# Fitting a helical minibinder to ribosomal protein bL17

The site on large ribosomal subunit protein bL17 mixes nonpolar side chains with charged groups and stretches of strand backbone. A binder faces the problem of covering the greasy parts without stripping water from polar groups that it cannot pair with.

Target sequence: MGYRKLGRTSSQRKALLRDLATDLIVFERIETTEARAKEIRKVVEKLITSGKKGDLHARRQAAAFIRHEVVEVVQVDAKGKDGSTVKKNRPVYALQKLFDDVAPRYAERQGGYTRILKKGPRRGDGAPMVIIELV

Starting minibinder, 72 residues: DPIMEYLEKLYEMAKGMKDPDEKNRLSFYVRGIIKALRPMLRAAEGAGDEEEQQRVLSLMVMGLKTVRQAQQ

Folding the sequences together gives this model.
């Protein structure tokens, strides 16, 4: 009965990896531990490969992992209550950015879409920190 | 809007920060705020509440600006 703790810890780790991988797509540069960066690299490069394929299956697989995060907000023309044209905010989401912006950048490259730059240990526990960024 | 005022304060903090470790902690913290705004946006979308949608998107704009300011 008391053995479920391992599943909870695994869920927390997976949730963190989804969040960080999504953040890398959104912000293109994040700081994290070296261990996490190596895991994130695998996931993000797979996601970029899926974005390069561009088919519905690849899009559904990527959507199952990437958080539905807002990347950017653009203003668009919309119809006001009186029929006039007004400006409204419209979100651009991480999955859209992956398929429409990020993946096309790498059309001529096979792998190597990320770079890891070492920063050294952080305060507290001394974990080796790195920057991971899109190339 | 008290959330907007808070985010604007964090943006001003990010502008004044010089220590990369402090900037990274602020960036991580504000990314958490943006993530917490996501269910609010989804709830507003599900309710068809366009005014609330616009409010939450404005908060997200401020959050995104703050993270990017902290990251340079």
């Amino acid at each position: 009965m008391g053995y479920r703790k391992l599943g909870r810890t695994s869920s927390q780790r997976k949730a963190l990896l989804r969040d960080l991988a999504t953040d890398l797509i959104v912000f293109e540069r994040i700081e994290t531990t070296e261990a996490r960066a190596k895991e994130i690299r695998k996931v993000v490069e797979k996601l970029i490969t899926s974005g390069k394929k561009g088919d519905l299956h690849a899009r559904r697989q990527a959507a199952a992992f990437i958080r539905h995060e807002v990347v950017e907000v653009v203003q668009v023309d919309a119809k006001g209550k009186d029929g006039s044209t007004v400006k409204k905010n419209r979100p651009v989401y991480a999955l859209q950015k992956l398929f429409d912006d990020v993946a096309p950048r790498y059309a001529e490259r096979q792998g190597g879409y990320t770079r890891i730059l070492k920063k050294g240990p952080r305060r507290g526990d001394g974990a080796p920190m790195v920057i991971i960024e899109l190339v | 809007d008290p959330i907007m005022e808070y985010l604007e304060k964090l943006y001003e903090m990010a502008k004044g920060m010089k220590d990369p470790d402090e900037k990274n902690r602020l960036s991580f913290y504000v990314r958490g705020i943006i993530k917490a705004l996501r269910p609010m946006l989804r709830a507003a979308e599900g309710a068809g509440d366009e005014e609330e949608q616009q409010r939450v998107l404005s908060l997200m704009v401020m959050g995104l600006k703050t993270v990017r300011q902290a990251q340079q």

All structures and outcomes here are predictions from a model, and no binding has been measured. Each mutant is made from, and compared with, the template, meaning the best design so far.

## Val61 to Ser

What happens when Val61, on the binder's helix 3, becomes a small polar serine?

Result: The mutant is far more likely to bind, by the model, and becomes the template. Both side chains rest against target Val73. Elsewhere, binder Gln54 gains a backbone hydrogen bond to target Asn89, while binder Glu45 loses its hydrogen bond to target Tyr93. The smaller residue may let the helix settle more comfortably.

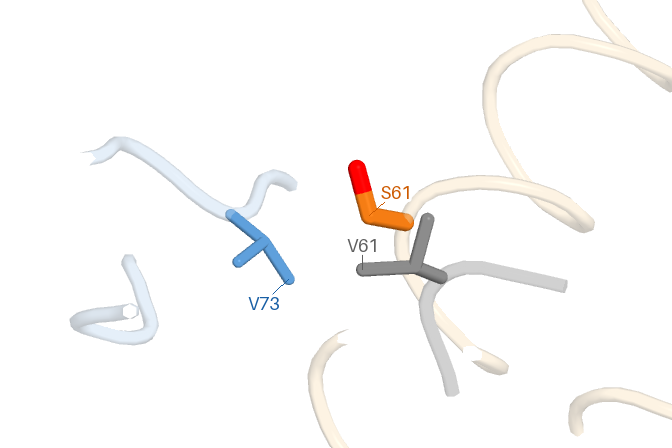
Val61 to Ser beside target Val73, with the old side chain gray, the new one orange and the target's residues blue. These views use one predicted model apiece and draw its polar contacts as dashes; the text follows the consensus of the predictions, so the two can differ.

## Arg42 to Asn

Does it matter if Arg42, on helix 2, becomes a short, neutral asparagine?

Result: Predicted binding is about as likely as before, so the template stays. Arginine only grazes target Glu69, and asparagine has no lasting partner, so there is probably little to lose here.

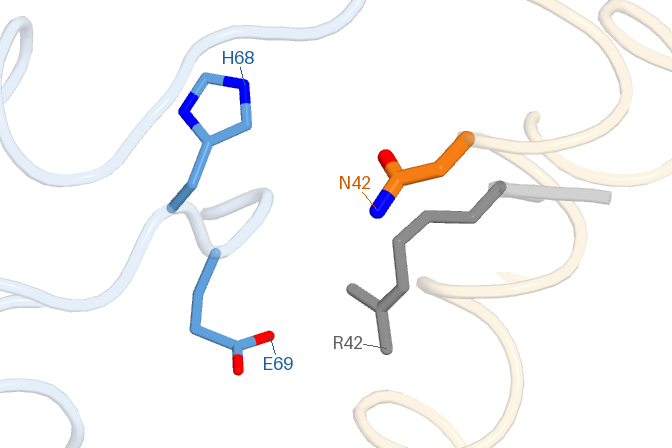
Arg42 to Asn, with target His68 and Glu69.

## Val67 to Ile

How does an extra carbon at Val67, late in helix 3, fare?

Result: The model finds binding less likely, and valine is kept. Either residue lies against target Phe27, but binder Ile34 loses its contact with that ring, and binder Arg38 no longer packs against target Glu69. The added bulk may nudge the neighboring helix.

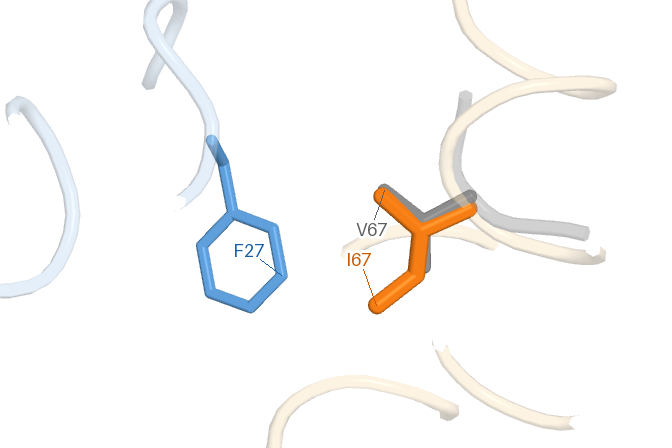
Val67 to Ile, with target Phe27.

## Ile34 to Met

What follows from replacing branched Ile34, on helix 2, with flexible methionine?

Result: The computed chance of binding hardly moves, and isoleucine stays. Methionine gives up isoleucine's contact with target Phe27 and merely brushes target Glu69 and Val70. Among other shifts, binder Arg31 gains a salt bridge to target Asp23, so gains and losses may cancel.

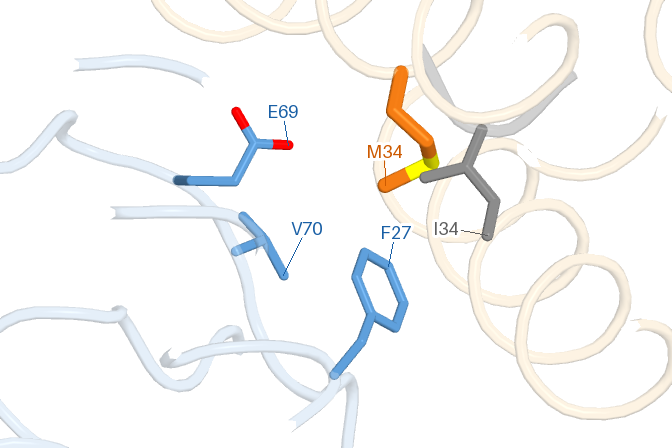
Ile34 to Met, with target Phe27, Glu69 and Val70.

## Gln54 to Asn and Leu57 to Val

What if two neighbors on helix 3 each lose a carbon?

Result: This mutant is far less likely to bind, by the model, and is dropped. Gln54 lies against target Lys88 and Asn89 and hydrogen-bonds with the latter, whereas asparagine scarcely reaches Asn89. Valine keeps leucine's contacts with target Val73 and Asn89 but misses Pro91. Reach seems to matter, though neither substitution can be blamed alone.

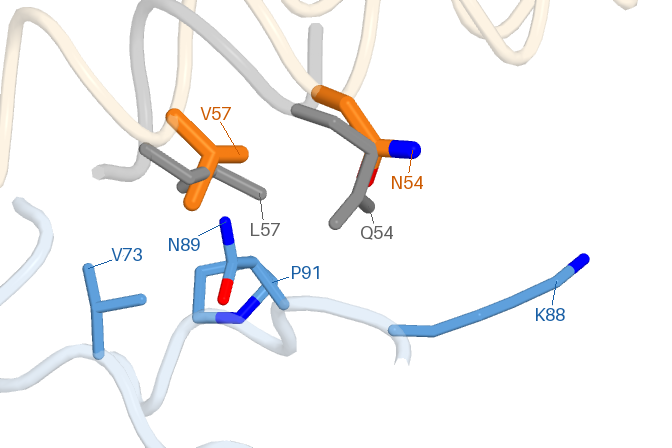
Gln54 to Asn and Leu57 to Val, with target Val73, Lys88, Asn89 and Pro91.

## Met60 to Leu

How does leucine compare with Met60 in the middle of helix 3?

Result: The model sees the two as about equally likely to bind, and methionine remains. Both cover target Val70, which suggests that either medium-sized nonpolar side chain serves.

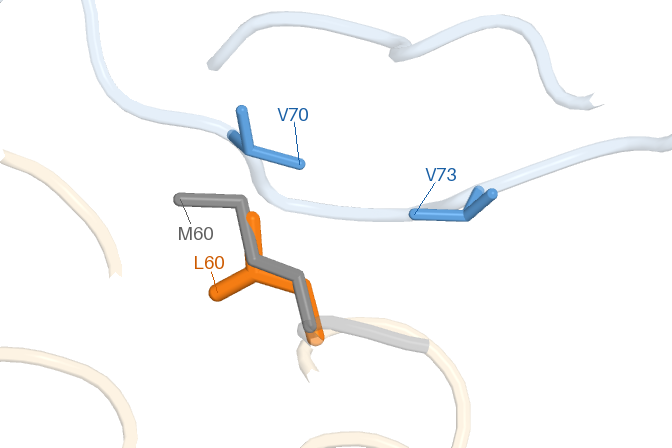
Met60 to Leu, with target Val70 and Val73.

## Glu45 to Arg and Glu50 to Asp

What comes of reversing a charge on helix 2 while shortening an acid on helix 3?

Result: The predicted likelihood of binding holds steady, and neither substitution is kept. Arg45 hydrogen-bonds to target Tyr93, which glutamate only skims, while Asp50 loses the salt bridge to target Lys88. The effects may offset each other, or both may be small.

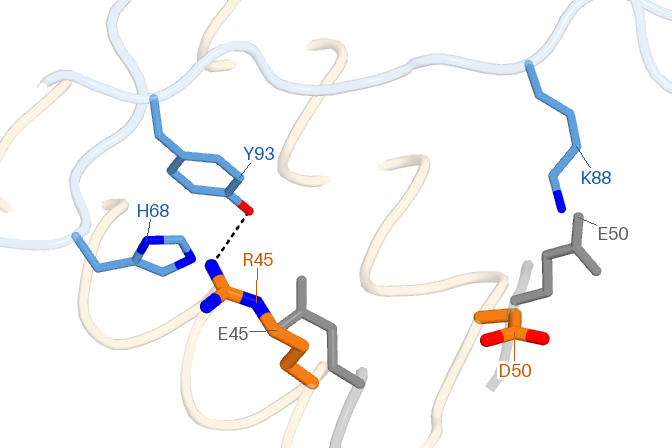
Glu45 to Arg and Glu50 to Asp, with target His68, Lys88 and Tyr93.

## Arg42 to His and Gln71 to Val

How does histidine on helix 2 fare together with valine at the end of helix 3?

Result: Binding becomes less likely in the model, so the template stands. Neither new residue holds a target contact. Arg42 has only its faint touch on target Glu69 to lose, but Gln71 hydrogen-bonds to the backbone of target Phe27 and leans on target Arg29. Since asparagine is tolerated at 42, losing Gln71 is the likelier cause, though it is not tested alone.

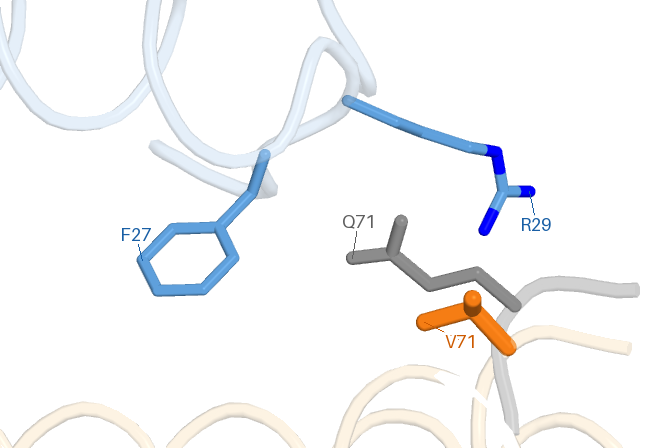
Gln71 to Val, with target Phe27 and Arg29.

## Ile34 to Tyr

What does an aromatic ring with a hydroxyl do at position 34 of helix 2?

Result: By the model, the mutant is far less likely to bind, and it is set aside. Tyrosine keeps the contact with target Phe27 and adds a hydrogen bond to the backbone of target Val70, so the contacts do not explain the drop. A rigid ring may fit poorly where flexible methionine can adapt.

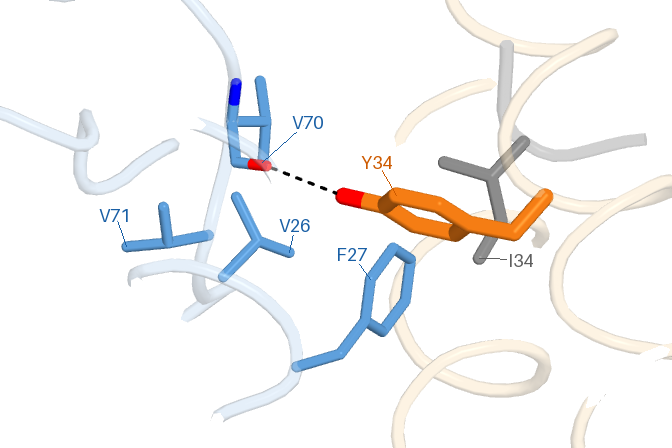
Ile34 to Tyr, with target Val26, Phe27, Val70 and Val71.

## Lys35 to Glu

What is the effect of turning Lys35, on helix 2, from positive to negative?

Result: Modelled binding is about as likely either way, and lysine stays. A salt bridge with target Asp23 gives way to two neighboring acids, which would normally repel. Surrounding water may screen the charges.

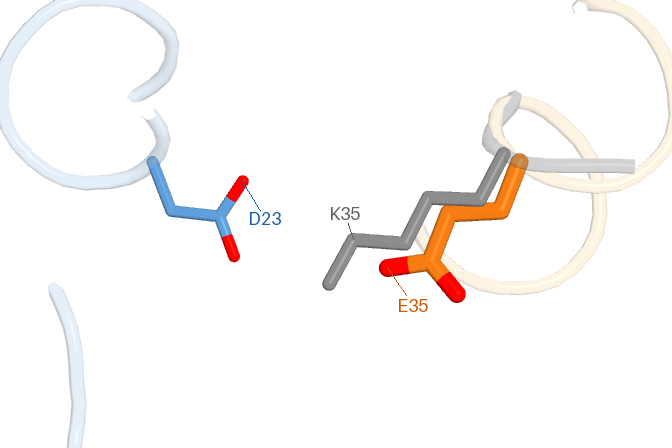
Lys35 to Glu, with target Asp23.

## Glu50 to Arg and Gln53 to Tyr

How do a charge reversal and a new ring early in helix 3 play out?

Result: The pair makes binding more likely, by the model, and enters the template. Arg50 gives up glutamate's salt bridge to target Lys88 and finds no stable partner. Tyr53 lightly touches target Pro91 and Tyr93, where glutamine has no regular contact. These contacts do not clearly account for the gain.

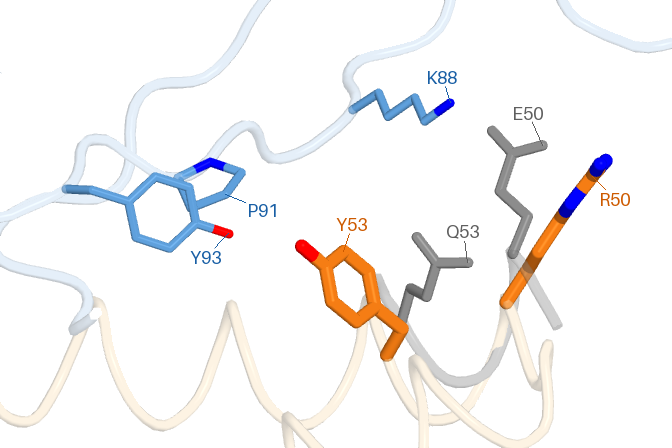
Glu50 to Arg and Gln53 to Tyr, with target Lys88, Pro91 and Tyr93.

## Arg50 to Glu

What happens if position 50 returns to glutamate while binder Tyr53 stays?

Result: The reverted mutant is predicted to be less likely to bind, so Arg50 is retained. The salt bridge to target Lys88 returns, yet the unpaired arginine does better in this background. Since Asp50 also loses that bridge, in a double mutant showing no gain, the benefit may come from charge or helix stability.

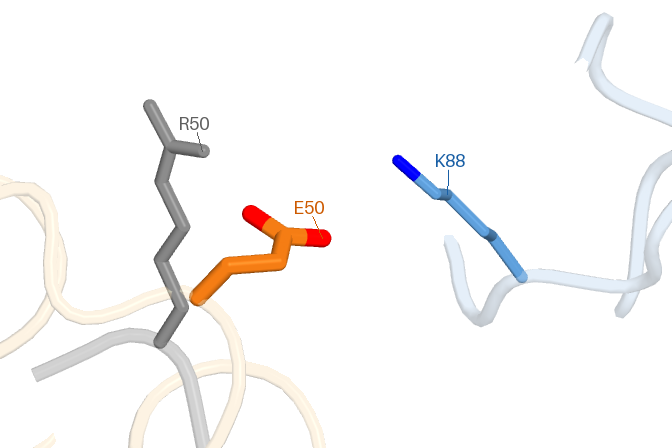
Arg50 to Glu, with target Lys88.

## Leu64 to Ile

Does it matter where the side chain branches at position 64 of helix 3?

Result: The model rates binding far less likely, and leucine is kept. Leucine sits against target Val71 and Glu72, while isoleucine shifts to Val70 and Val71. Despite some new contacts elsewhere, binder Phe28 comes away from target Ile30 and Glu31, and binder Arg31 loses its hydrogen bond to the backbone of target Arg29. Branching nearer the backbone may tilt the whole binder.

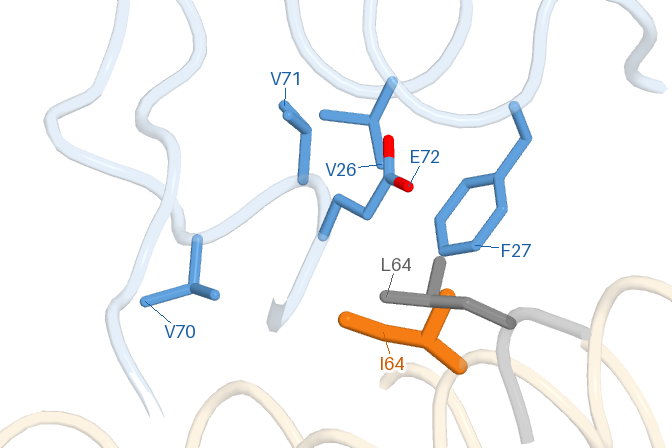
Leu64 to Ile, with target Val26, Phe27, Val70, Val71 and Glu72.

## Leu57 to His

How does a polar ring fare in place of Leu57 on helix 3?

Result: Histidine leaves the design far less likely to bind in the prediction and is not adopted. Leucine nestles among target Val73, Asn89 and Pro91, but the model cannot place the mutant reliably, so its contacts are unknown. Together with the earlier double mutant carrying Val57, this suggests a need for a nonpolar side chain of leucine's size.

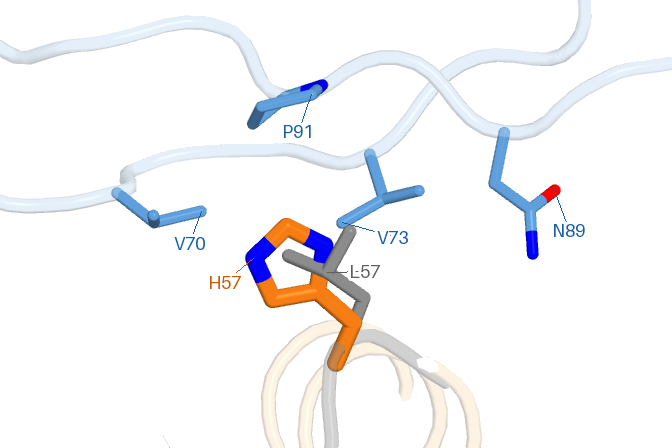
Leu57 to His, with target Val70, Val73, Asn89 and Pro91.

## Arg31 to Gln

What follows when Arg31, on helix 2, becomes a neutral amide?

Result: Binding is more likely, by the model, and this mutant becomes the template. Like arginine, glutamine lies against target Phe27 and hydrogen-bonds to the backbone of target Arg29. Binder Phe28 now also meets that arginine, while binder Lys35 and Leu64 close onto target Phe27. A shorter, uncharged residue may allow snugger packing beside the target's positive charge.

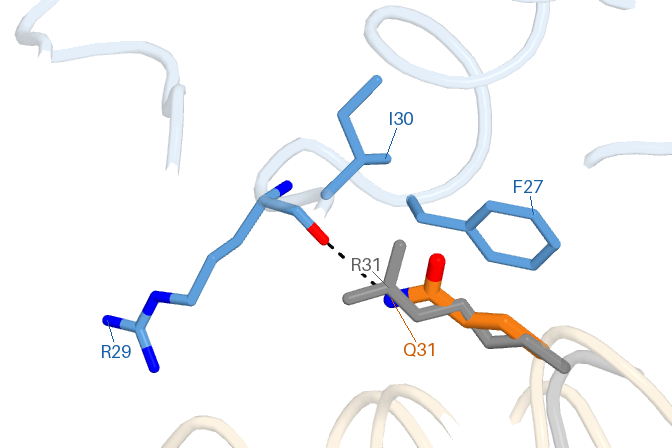
Arg31 to Gln, with target Phe27, Arg29 and Ile30.

## Val67 to Glu and Arg68 to Tyr

What do an acid and an aromatic residue do side by side, late in helix 3?

Result: The computed likelihood of binding is essentially unchanged, and the template stays. Glu67 still lies against target Phe27. Tyr68 loses arginine's hydrogen bond to the backbone of target Val71, but also removes a positive charge near target Lys97. The packing gained with binder Gln31 disappears too, so relief of repulsion may balance the losses.

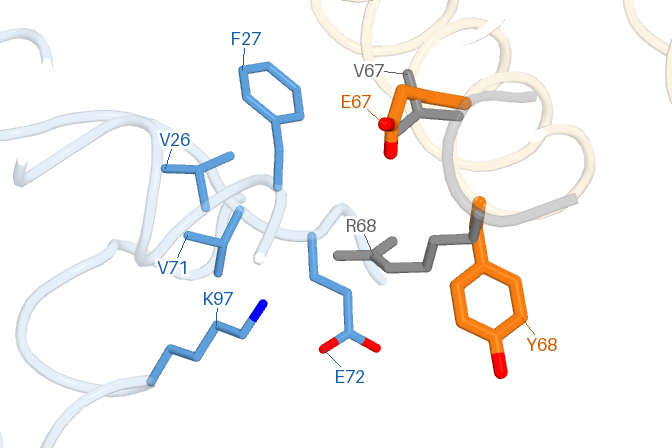
Val67 to Glu and Arg68 to Tyr, with target Val26, Phe27, Val71, Glu72 and Lys97.

## The resulting design

The best design carries Val61 to Ser, Glu50 to Arg, Gln53 to Tyr and Arg31 to Gln. By the model, it is far more likely to bind than the start, and its interface is predicted with confidence.

Final sequence: DPIMEYLEKLYEMAKGMKDPDEKNRLSFYVQGIIKALRPMLRAAEGAGDREEYQRVLSLMSMGLKTVRQAQQ

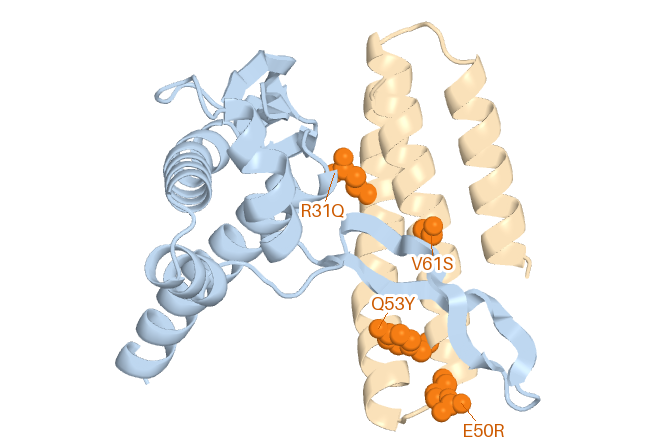
The final complex, with the target pale blue, the binder pale orange and side chains that differ from the start as orange spheres.

## What this target wants

On helix 3, the predictions favor leucine at 57 against target Val73 and Pro91, and leucine at 64 against target Phe27, Val71 and Glu72. Between them, serine is preferred to valine at 61, and methionine or leucine suits 60. Binder Ile34 and Val67 help enclose target Phe27, while binder Phe28 covers the nearby strand.

The favored polar contacts come from glutamines at 31, 54 and 71, which reach the backbone of target Arg29, Asn89 and Phe27, respectively, although only position 31 is tested alone. Salt bridges appear less decisive: the one from binder Lys35 is dispensable, and unpaired arginine is preferred to paired glutamate at 50.

The predictions argue against isoleucine at 64 or 67, tyrosine at 34, histidine at 57, and shortening 54 and 57 together.